# Side-chain swaps in a minibinder for a cyclic phosphodiesterase-like protein

Target, a cyclic phosphodiesterase-like protein from Opitutae: MKARHHSYWLMPCPDDHSLLQGIIKELAHRYDTPVFPPHLTLFAGPASPEGEASQILDTLQEKQIPESLVVTGLDATTRYTMTLFLRCQPVPELFALHDLIGKQAPPSEYLLDPHLSLLYADLPLSTKQGLAHELALPLRKIRFDRIRIVGHPSPVESQEDLSDFQDIAEREFHQDS

Starting binder, 72 residues: GLKEELRRILKALADLYWATVQYTNDVFRAYRKNPGVYESEEDYERDIRMLKRIIKIILAIAFAVERLEKAV

This is the structural model for those sequences.
Amino acid sequence: MKARHHSYWLMPCPDDHSLLQGIIKELAHRYDTPVFPPHLTLFAGPASPEGEASQILDTLQEKQIPESLVVTGLDATTRYTMTLFLRCQPVPELFALHDLIGKQAPPSEYLLDPHLSLLYADLPLSTKQGLAHELALPLRKIRFDRIRIVGHPSPVESQEDLSDFQDIAEREFHQDS
Amino acid sequence: GLKEELRRILKALADLYWATVQYTNDVFRAYRKNPGVYESEEDYERDIRMLKRIIKIILAIAFAVERLEKAV
């Protein structure tokens, strides 16, 4: 029985979400793998006591949330949840947000690695790398307007684990544009 | 020009950051799966401390280069 974790997801704005979701769905259909919402993980660790994750989200201010991140490339790894992903430029504001969440959440060894996954698949690395090499970058910049907290088993290694995700809370930012 | 070169350096630093974090995560997972890959927990903890220090140095350099790029 896997431990429960909370992940804090920086979510793309509606237009970028629609574009990225389309790519995720197309890849999931091609490889018969799960569909998941496009997101960038800001922080992940042991589940907070009931209600505390939502309270952490409530402490965040509009100016602390990056409006966008530059996409720096496509890559692949052997890990299930990092099969094919967009790499994003590490910027001070993002790491400050990560640290602000981490100060309030239960202790975690999560290392912020700014990326947005496009595919979760148990495929050979050479297949994943071929995809990363062939696929054109879908956008130069991702714009963000929400943070979502999800509860899930950890580590996430299979479709079964993905079926056990639970939405905990969500908060909108940057809504005036 | 200089601004373009700084942007190239920023991309290289982002790539280095990513690679170092992935390696560190690989060390985390390897130890969790089999602690015997290290002779002791102290050796493991020492390696993790060094990797975290390297990560902080990479970020400090990247953020400094970013400030220079914005100033040019």

The site consists mostly of loops. The binder's first helix lies across the target's Arg79, Arg87 and the stretch from Leu111 to Asp113, while its second helix meets a nonpolar patch around the target's Pro92 and Phe95. All structures and binding outcomes here are computed, not measured. Each trial makes swaps in the template, the best binder so far, and is compared with it.

## Trial 1

Binder Asp26, on the first helix, has no lasting contact with the target. What does swapping Asp26 to Glu do?

Result: The ranking hardly moves, and the template stays. Glu26 finds no partner either, which probably explains why its extra length matters little.

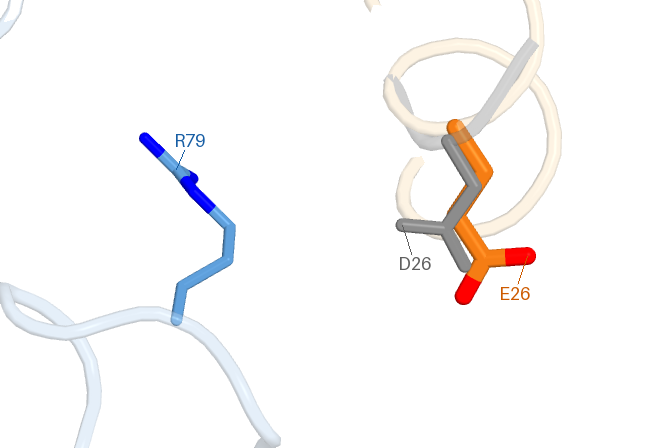
Asp26 to Glu near target Arg79, with the old side chain gray, the new one orange and the target's residues blue. Only one of the repeated predictions is pictured each time, with dashes for its possible hydrogen bonds; some don't hold up in repeat predictions, and the text doesn't count them.

## Trial 2

On the first helix, Trp18 lies against the target's Asp75, Thr77, Phe85 and Arg87, while Asn25 grazes target Leu111. What comes of Trp18 to Ser with Asn25 to Tyr?

Result: A large predicted gain, and both swaps enter the template. Ser18 hydrogen-bonds to the target's Arg87 and Asp113. Tyr25 rests against target Arg79 and Leu111 and hydrogen-bonds to the latter's backbone. A small hydroxyl may suit those charged neighbours while the new ring covers more of the loops, but this trial cannot divide the credit.

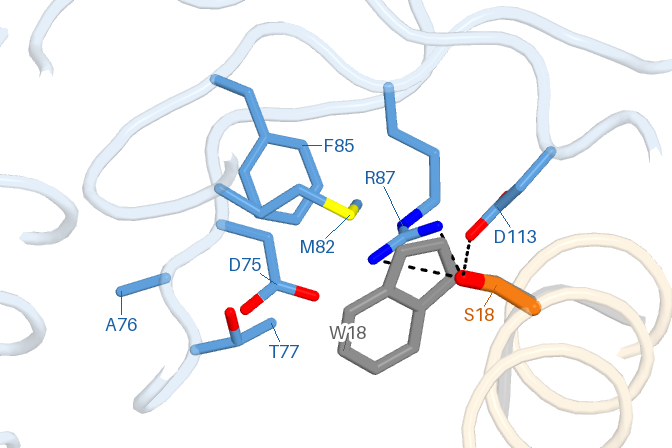
Trp18 to Ser among target residues including Asp75, Phe85, Arg87 and Asp113.

## Trial 3

Binder Val21 sits against target Leu111, and Glu66, on the second helix, brushes target Gln89 and Pro92. How does Val21 to Phe with Glu66 to Lys fare?

Result: It ranks far lower and is dropped. No reliable bound arrangement emerges, so contacts cannot explain the loss. Crowding by the ring and the charge reversal are both possible causes.

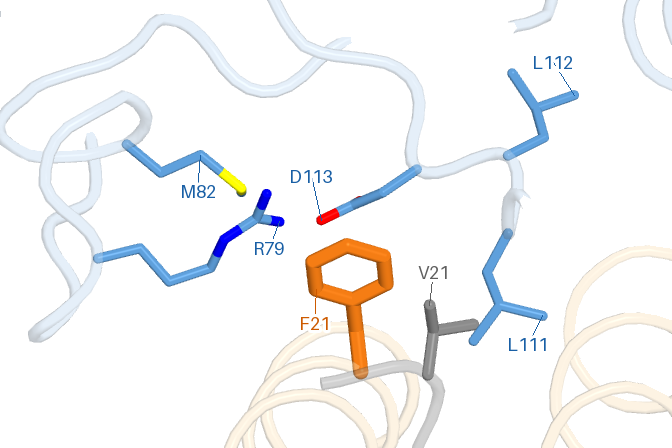
Val21 to Phe beside target Arg79, Met82, Leu111, Leu112 and Asp113.

## Trial 4

Binder Arg29 lies near the target's similarly charged Arg79, and binder Lys52 just reaches target Leu111. What follows from Arg29 to Asn with Lys52 to Arg?

Result: No real predicted change, so neither swap is kept. Asn29 skims target Arg79, and Arg52 meets target Glu109, hydrogen-bonding to its backbone. Binder Arg32 gains a salt bridge to target Glu157, but binder Phe28 leaves target Leu111. These changes may cancel.

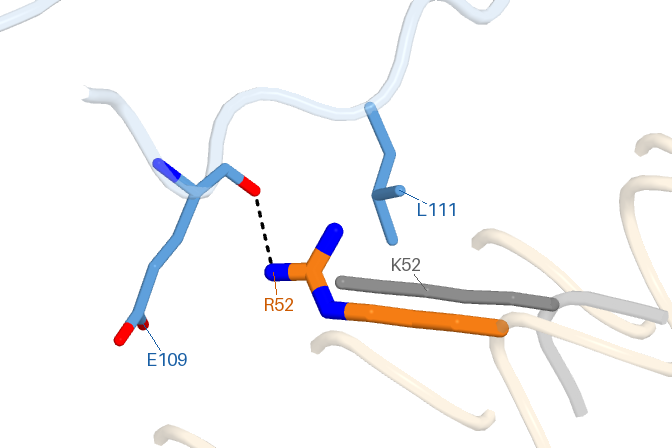
Lys52 to Arg with target Glu109 and Leu111.

## Trial 5

Binder Leu10 has no regular partner, whereas Tyr25 spans target Arg79 and Leu111. What happens with Leu10 to Lys and Tyr25 to Lys?

Result: The pair brings a predicted loss. Lys10 touches target Gln89, and Lys25 keeps the packing and backbone hydrogen bond at target Leu111 but loses Arg79. A flexible, positive chain may be a poor substitute for a ring beside arginine, though neither swap is tested alone.

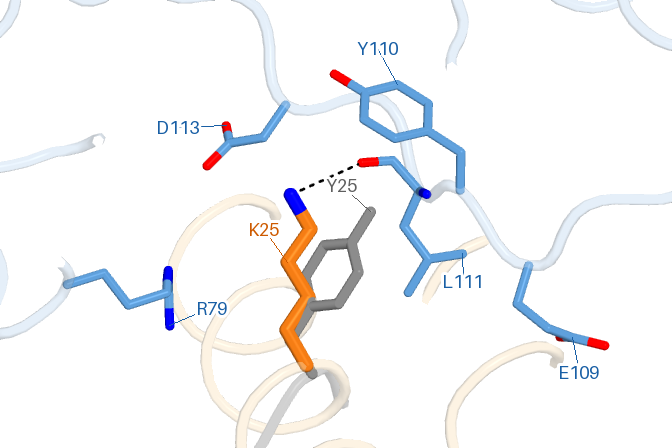
Tyr25 to Lys near target Arg79, Leu111 and neighbouring loop residues.

## Trial 6

Binder Ser18 hydrogen-bonds to target Arg87 and Asp113. How does Ser18 to Gln compare?

Result: The variant ranks lower, and serine stays. Gln18 hydrogen-bonds to the target's Asp75 and Arg87 and lies against its Phe85 and Arg87. The link to target Asp113 is gone, suggesting that the longer side chain is less well placed.

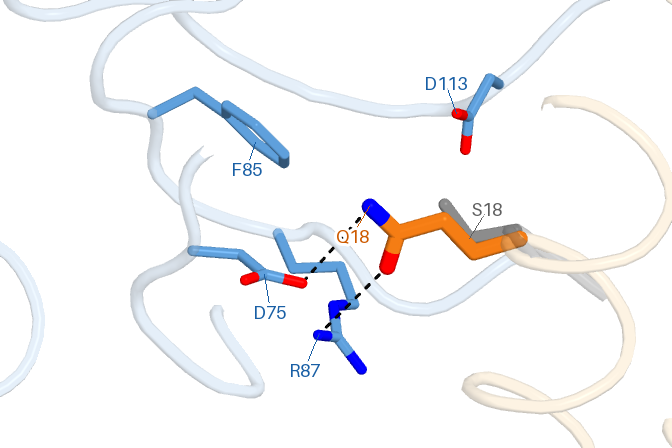
Ser18 to Gln with target Asp75, Phe85, Arg87 and Asp113.

## Trial 7

With the same serine still linking target Arg87 and Asp113, what about Ser18 to Arg?

Result: This too is a predicted loss. Arg18 forms a salt bridge with target Asp75 but presses against the target's positive Arg87. Binder Ala14 and Gln22 lose their packing with target Pro90 and Met82, respectively. Bulk again seems unwelcome, perhaps compounded by repulsion.

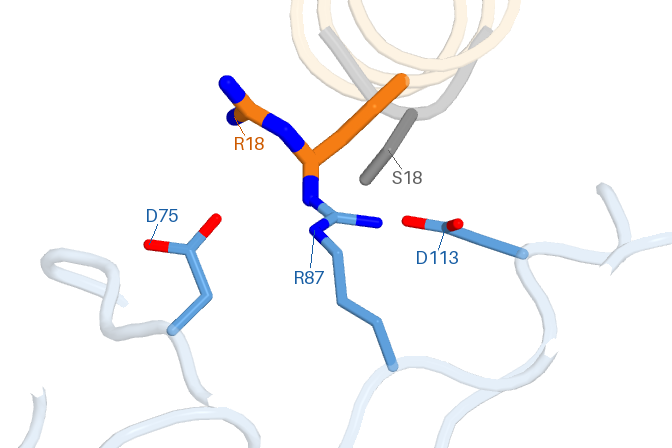
Ser18 to Arg with target Asp75, Arg87 and Asp113.

## Trial 8

Along the first helix, Ala14 touches target Pro90, and Phe28 covers target Glu109 and Leu111. Does Ala14 to Ser with Phe28 to Trp shift the ranking?

Result: It comes out about level, leaving the template unchanged. Both new residues keep the old partners, so the added hydroxyl and larger ring appear tolerated.

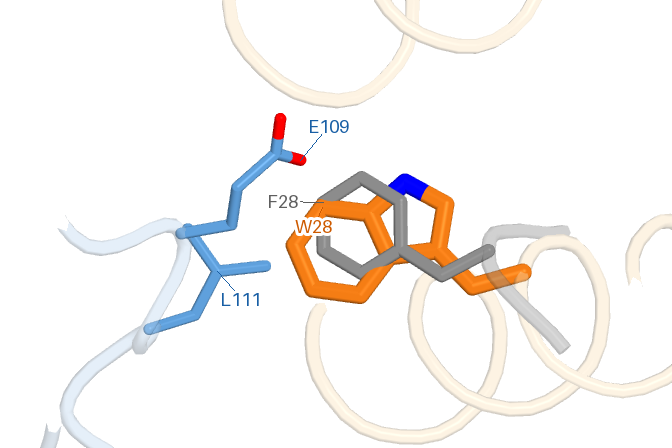
Phe28 to Trp beside target Glu109 and Leu111.

## Trial 9

Binder Glu66 makes only glancing contact with target Gln89 and Pro92. What is the effect of Glu66 to Gln?

Result: The design ranks higher and becomes the template. Gln66 hydrogen-bonds to the backbone of target Pro90. Its amide can donate a hydrogen to a backbone carbonyl, which a charged carboxylate cannot, and that is the likely advantage.

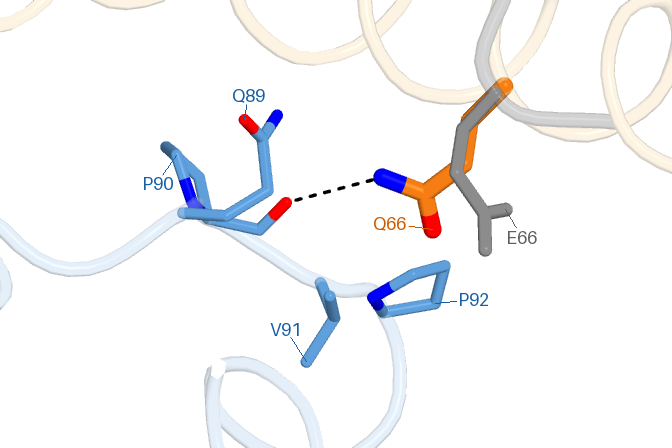
Glu66 to Gln beside target Gln89, Pro90, Val91 and Pro92.

## Trial 10

Binder Tyr25 leans on target Arg79 and Leu111 and hydrogen-bonds to the Leu111 backbone. Where does Tyr25 to Trp rank?

Result: Lower than the template. Trp25 keeps those interactions and adds target Tyr110, while binder Asp15 gains a salt bridge to target Arg87. The contacts do not explain the loss, although the larger ring may fit less comfortably.

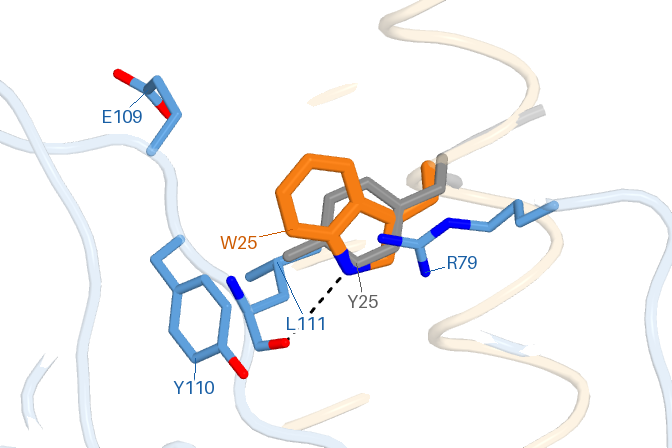
Tyr25 to Trp with target Arg79, Glu109, Tyr110 and Leu111.

## Trial 11

What if the ring between target Arg79 and Leu111 becomes a flexible nonpolar chain, through Tyr25 to Met?

Result: A loss is predicted, and tyrosine stays. Met25 retains only the packing against target Leu111. Binder Asp15 gains a salt bridge to target Arg87, but Ser18 loses its bond to that arginine, and binder Gln22 loses target Arg79 and Met82. Tyrosine's particular shape may help seat its neighbours.

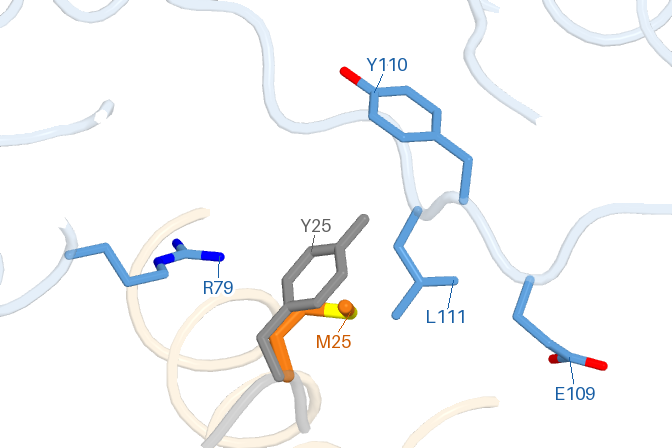
Tyr25 to Met with target Arg79, Glu109, Tyr110 and Leu111.

## Trial 12

On the second helix, Phe63 covers target Pro90, Val91, Pro92 and Phe95. On the first, Tyr25 holds target Arg79 and Leu111. How does Tyr25 to Ile with Phe63 to His turn out?

Result: The predicted loss is large. Ile25 touches only target Arg79. His63 keeps target Val91 and Pro92 but leaves Phe95. It hydrogen-bonds to the target's Pro90 backbone as binder Gln66 loses that bond, and binder Leu59 now touches the proline. Poorer packing on both helices is plausible, with each swap's share unknown.

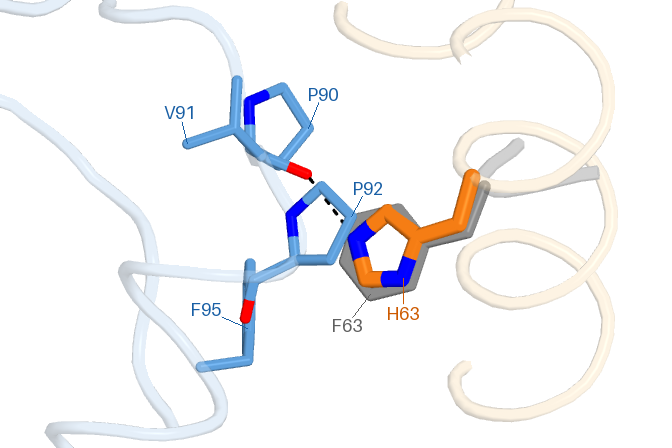
Phe63 to His with target Pro90, Val91, Pro92 and Phe95.

## Trial 13

Binder Ser18 bonds to target Arg87 and Asp113, and binder Gln66 to the target's Pro90 backbone. What do Ser18 to Ala and Gln66 to Asp do together?

Result: The pair ranks lower. Ala18 only grazes serine's partners, and Asp66 scarcely reaches target Gln89. Binder Arg29 trades packing against target Arg79 for a hydrogen bond to target Thr78. Both swaps remove hydrogen bonds, so either could be responsible.

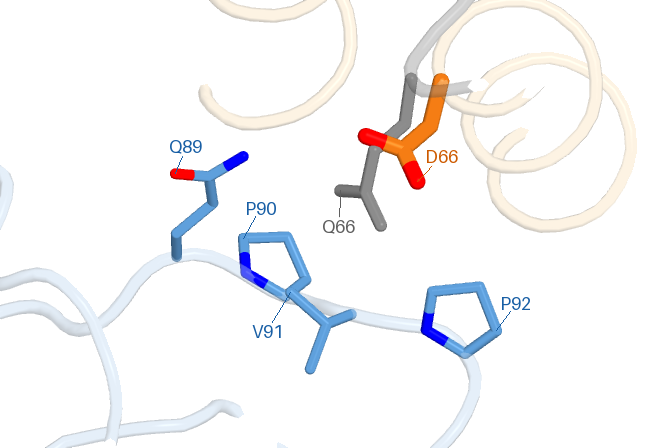
Gln66 to Asp beside target Gln89 through Pro92.

## Trial 14

Binder Tyr25 has its ring against target Arg79 and Leu111 and a hydrogen bond to the Leu111 backbone. Binder Lys52 now has no stable contact. What about Tyr25 to Phe with Lys52 to His?

Result: A large predicted loss, with no dependable placement of the binder. Phenylalanine lacks tyrosine's hydroxyl, so the missing hydrogen bond is a reasonable suspect, but His52 cannot be excluded.

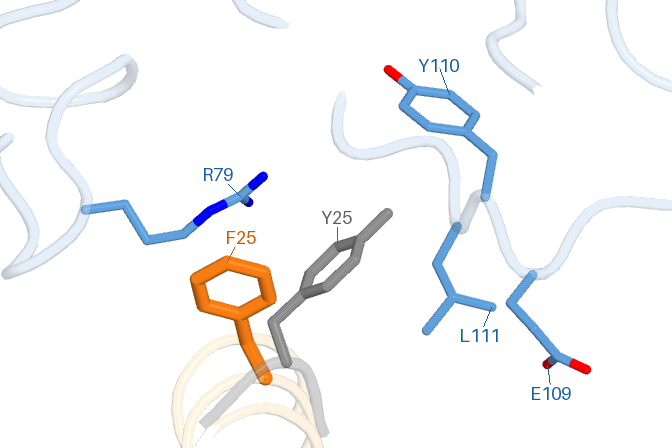
Tyr25 to Phe, laid onto the earlier design's pose, with target Arg79 and Glu109 through Leu111.

## Trial 15

Tyr38, in the binder's loop, has no consistent target contact, while Gln66 bonds to the target's Pro90 backbone. How does Tyr38 to Asp with Gln66 to Asp compare?

Result: It ranks lower. Asp38 has no partner either, and Asp66 merely brushes target Gln89 and Pro92. Losing glutamine's hydrogen bond is a likely cause, though the loop swap could affect the binder's fold.

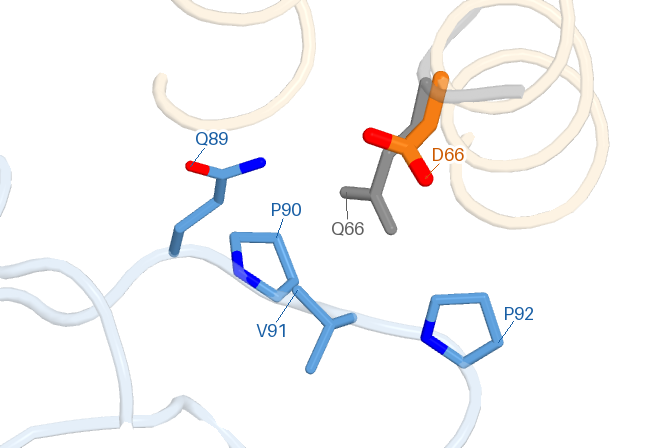
Gln66 to Asp with target Gln89, Pro90, Val91 and Pro92.

## Trial 16

Binder Lys11 lacks a steady partner, and binder Phe28 rests on target Leu111. What comes of Lys11 to Glu with Phe28 to Met?

Result: The ranking is essentially unchanged, and the template stands. Glu11 forms a salt bridge with target Arg140, while Met28 skims target Glu109 and Leu111. Binder Asp15 pairs with target Arg87 as Ser18 lets go of it, and binder Ala14 and Arg29 lose their packing with target Pro90 and Arg79. The new salt bridges may offset these losses.

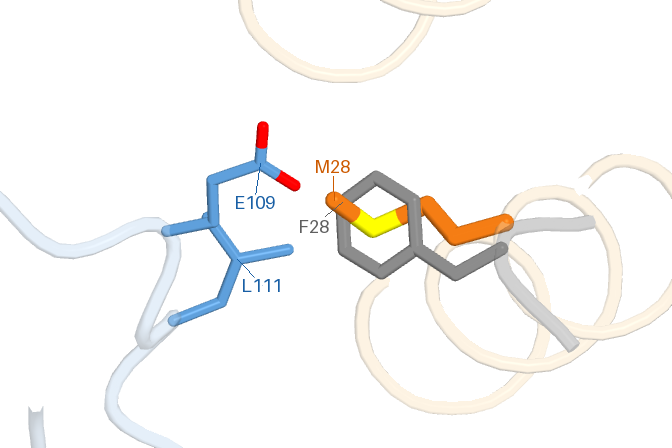
Phe28 to Met beside target Glu109 and Leu111.

## Trial 17

Binder Arg29 lies against target Arg79, positive charge beside positive charge. What does Arg29 to Gly change?

Result: Neither a gain nor a loss is evident in the prediction, so arginine remains. Gly29 makes no lasting contact, and relief from repulsion may balance the lost packing.

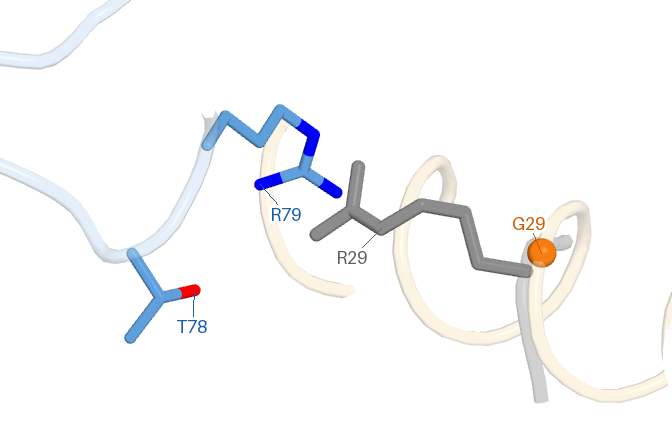
Arg29 to Gly near target Thr78 and Arg79.

## Trial 18

Leu59, on the binder's second helix, sits against target Phe95. How does Leu59 to Tyr fare?

Result: It ranks far lower. Tyr59 still meets target Phe95, but binder Gln22, Arg29 and Phe63 lose their packing with target Met82, Arg79 and Pro90, respectively. The bulkier side chain may push both helices out of place.

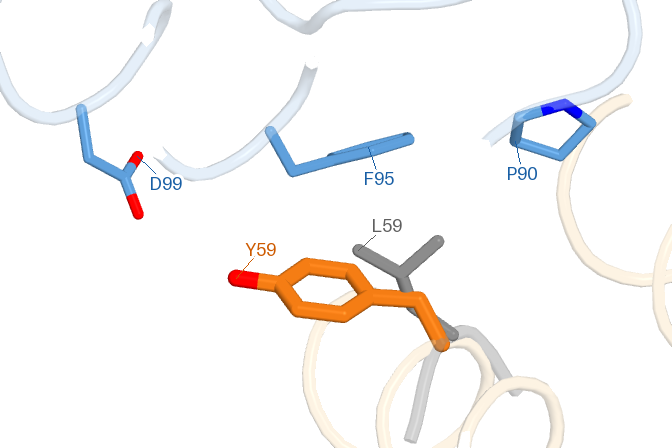
Leu59 to Tyr with target Pro90, Phe95 and Asp99.

## Which design ranks highest?

The template from trial 9 carries Trp18 to Ser, Asn25 to Tyr and Glu66 to Gln. It ranks far higher than the start, and its interface is predicted with confidence.

Final sequence: GLKEELRRILKALADLYSATVQYTYDVFRAYRKNPGVYESEEDYERDIRMLKRIIKIILAIAFAVQRLEKAV

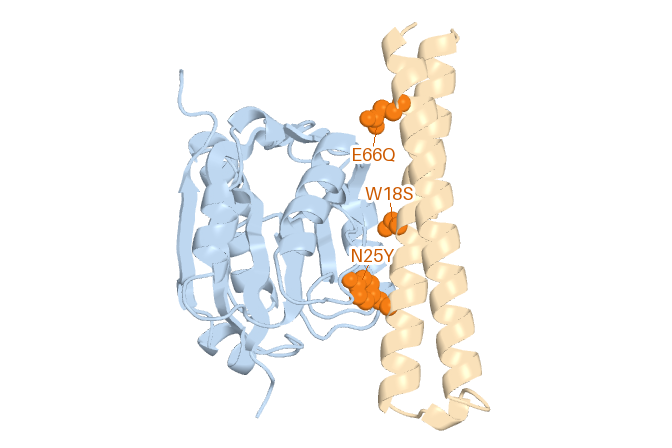
The final complex, target pale blue and binder pale orange, with the side chains that differ from the start as orange spheres.

## What does this target want from a binder?

On the first helix, the predictions favor a small hydrogen-bonding serine at 18, between target Arg87 and Asp113. At 25 they favor tyrosine, which combines ring packing against target Arg79 and Leu111 with a backbone hydrogen bond. Binder Val21, Thr24 and Phe28 also surround target Leu111. Binder Tyr17 and Gln22 add packing and hydrogen bonds, though neither is varied.

On the second helix, they favor nonpolar Leu59 and Phe63 against the patch around target Phe95, and a neutral glutamine at 66 that reaches the target's Pro90 backbone.

Binder positions 11, 14, 26, 28 and 29 appear to tolerate the swaps tried. The predictions argue against long side chains at 18, replacing Tyr25, tyrosine at 59 and acidic residues at 66. Ala18, Phe21, His63 and Lys66 are also suspect, though seen only in paired swaps. Extra contacts alone do not ensure a predicted gain: this surface seems to prefer side chains sized to make their own interactions without disturbing those nearby.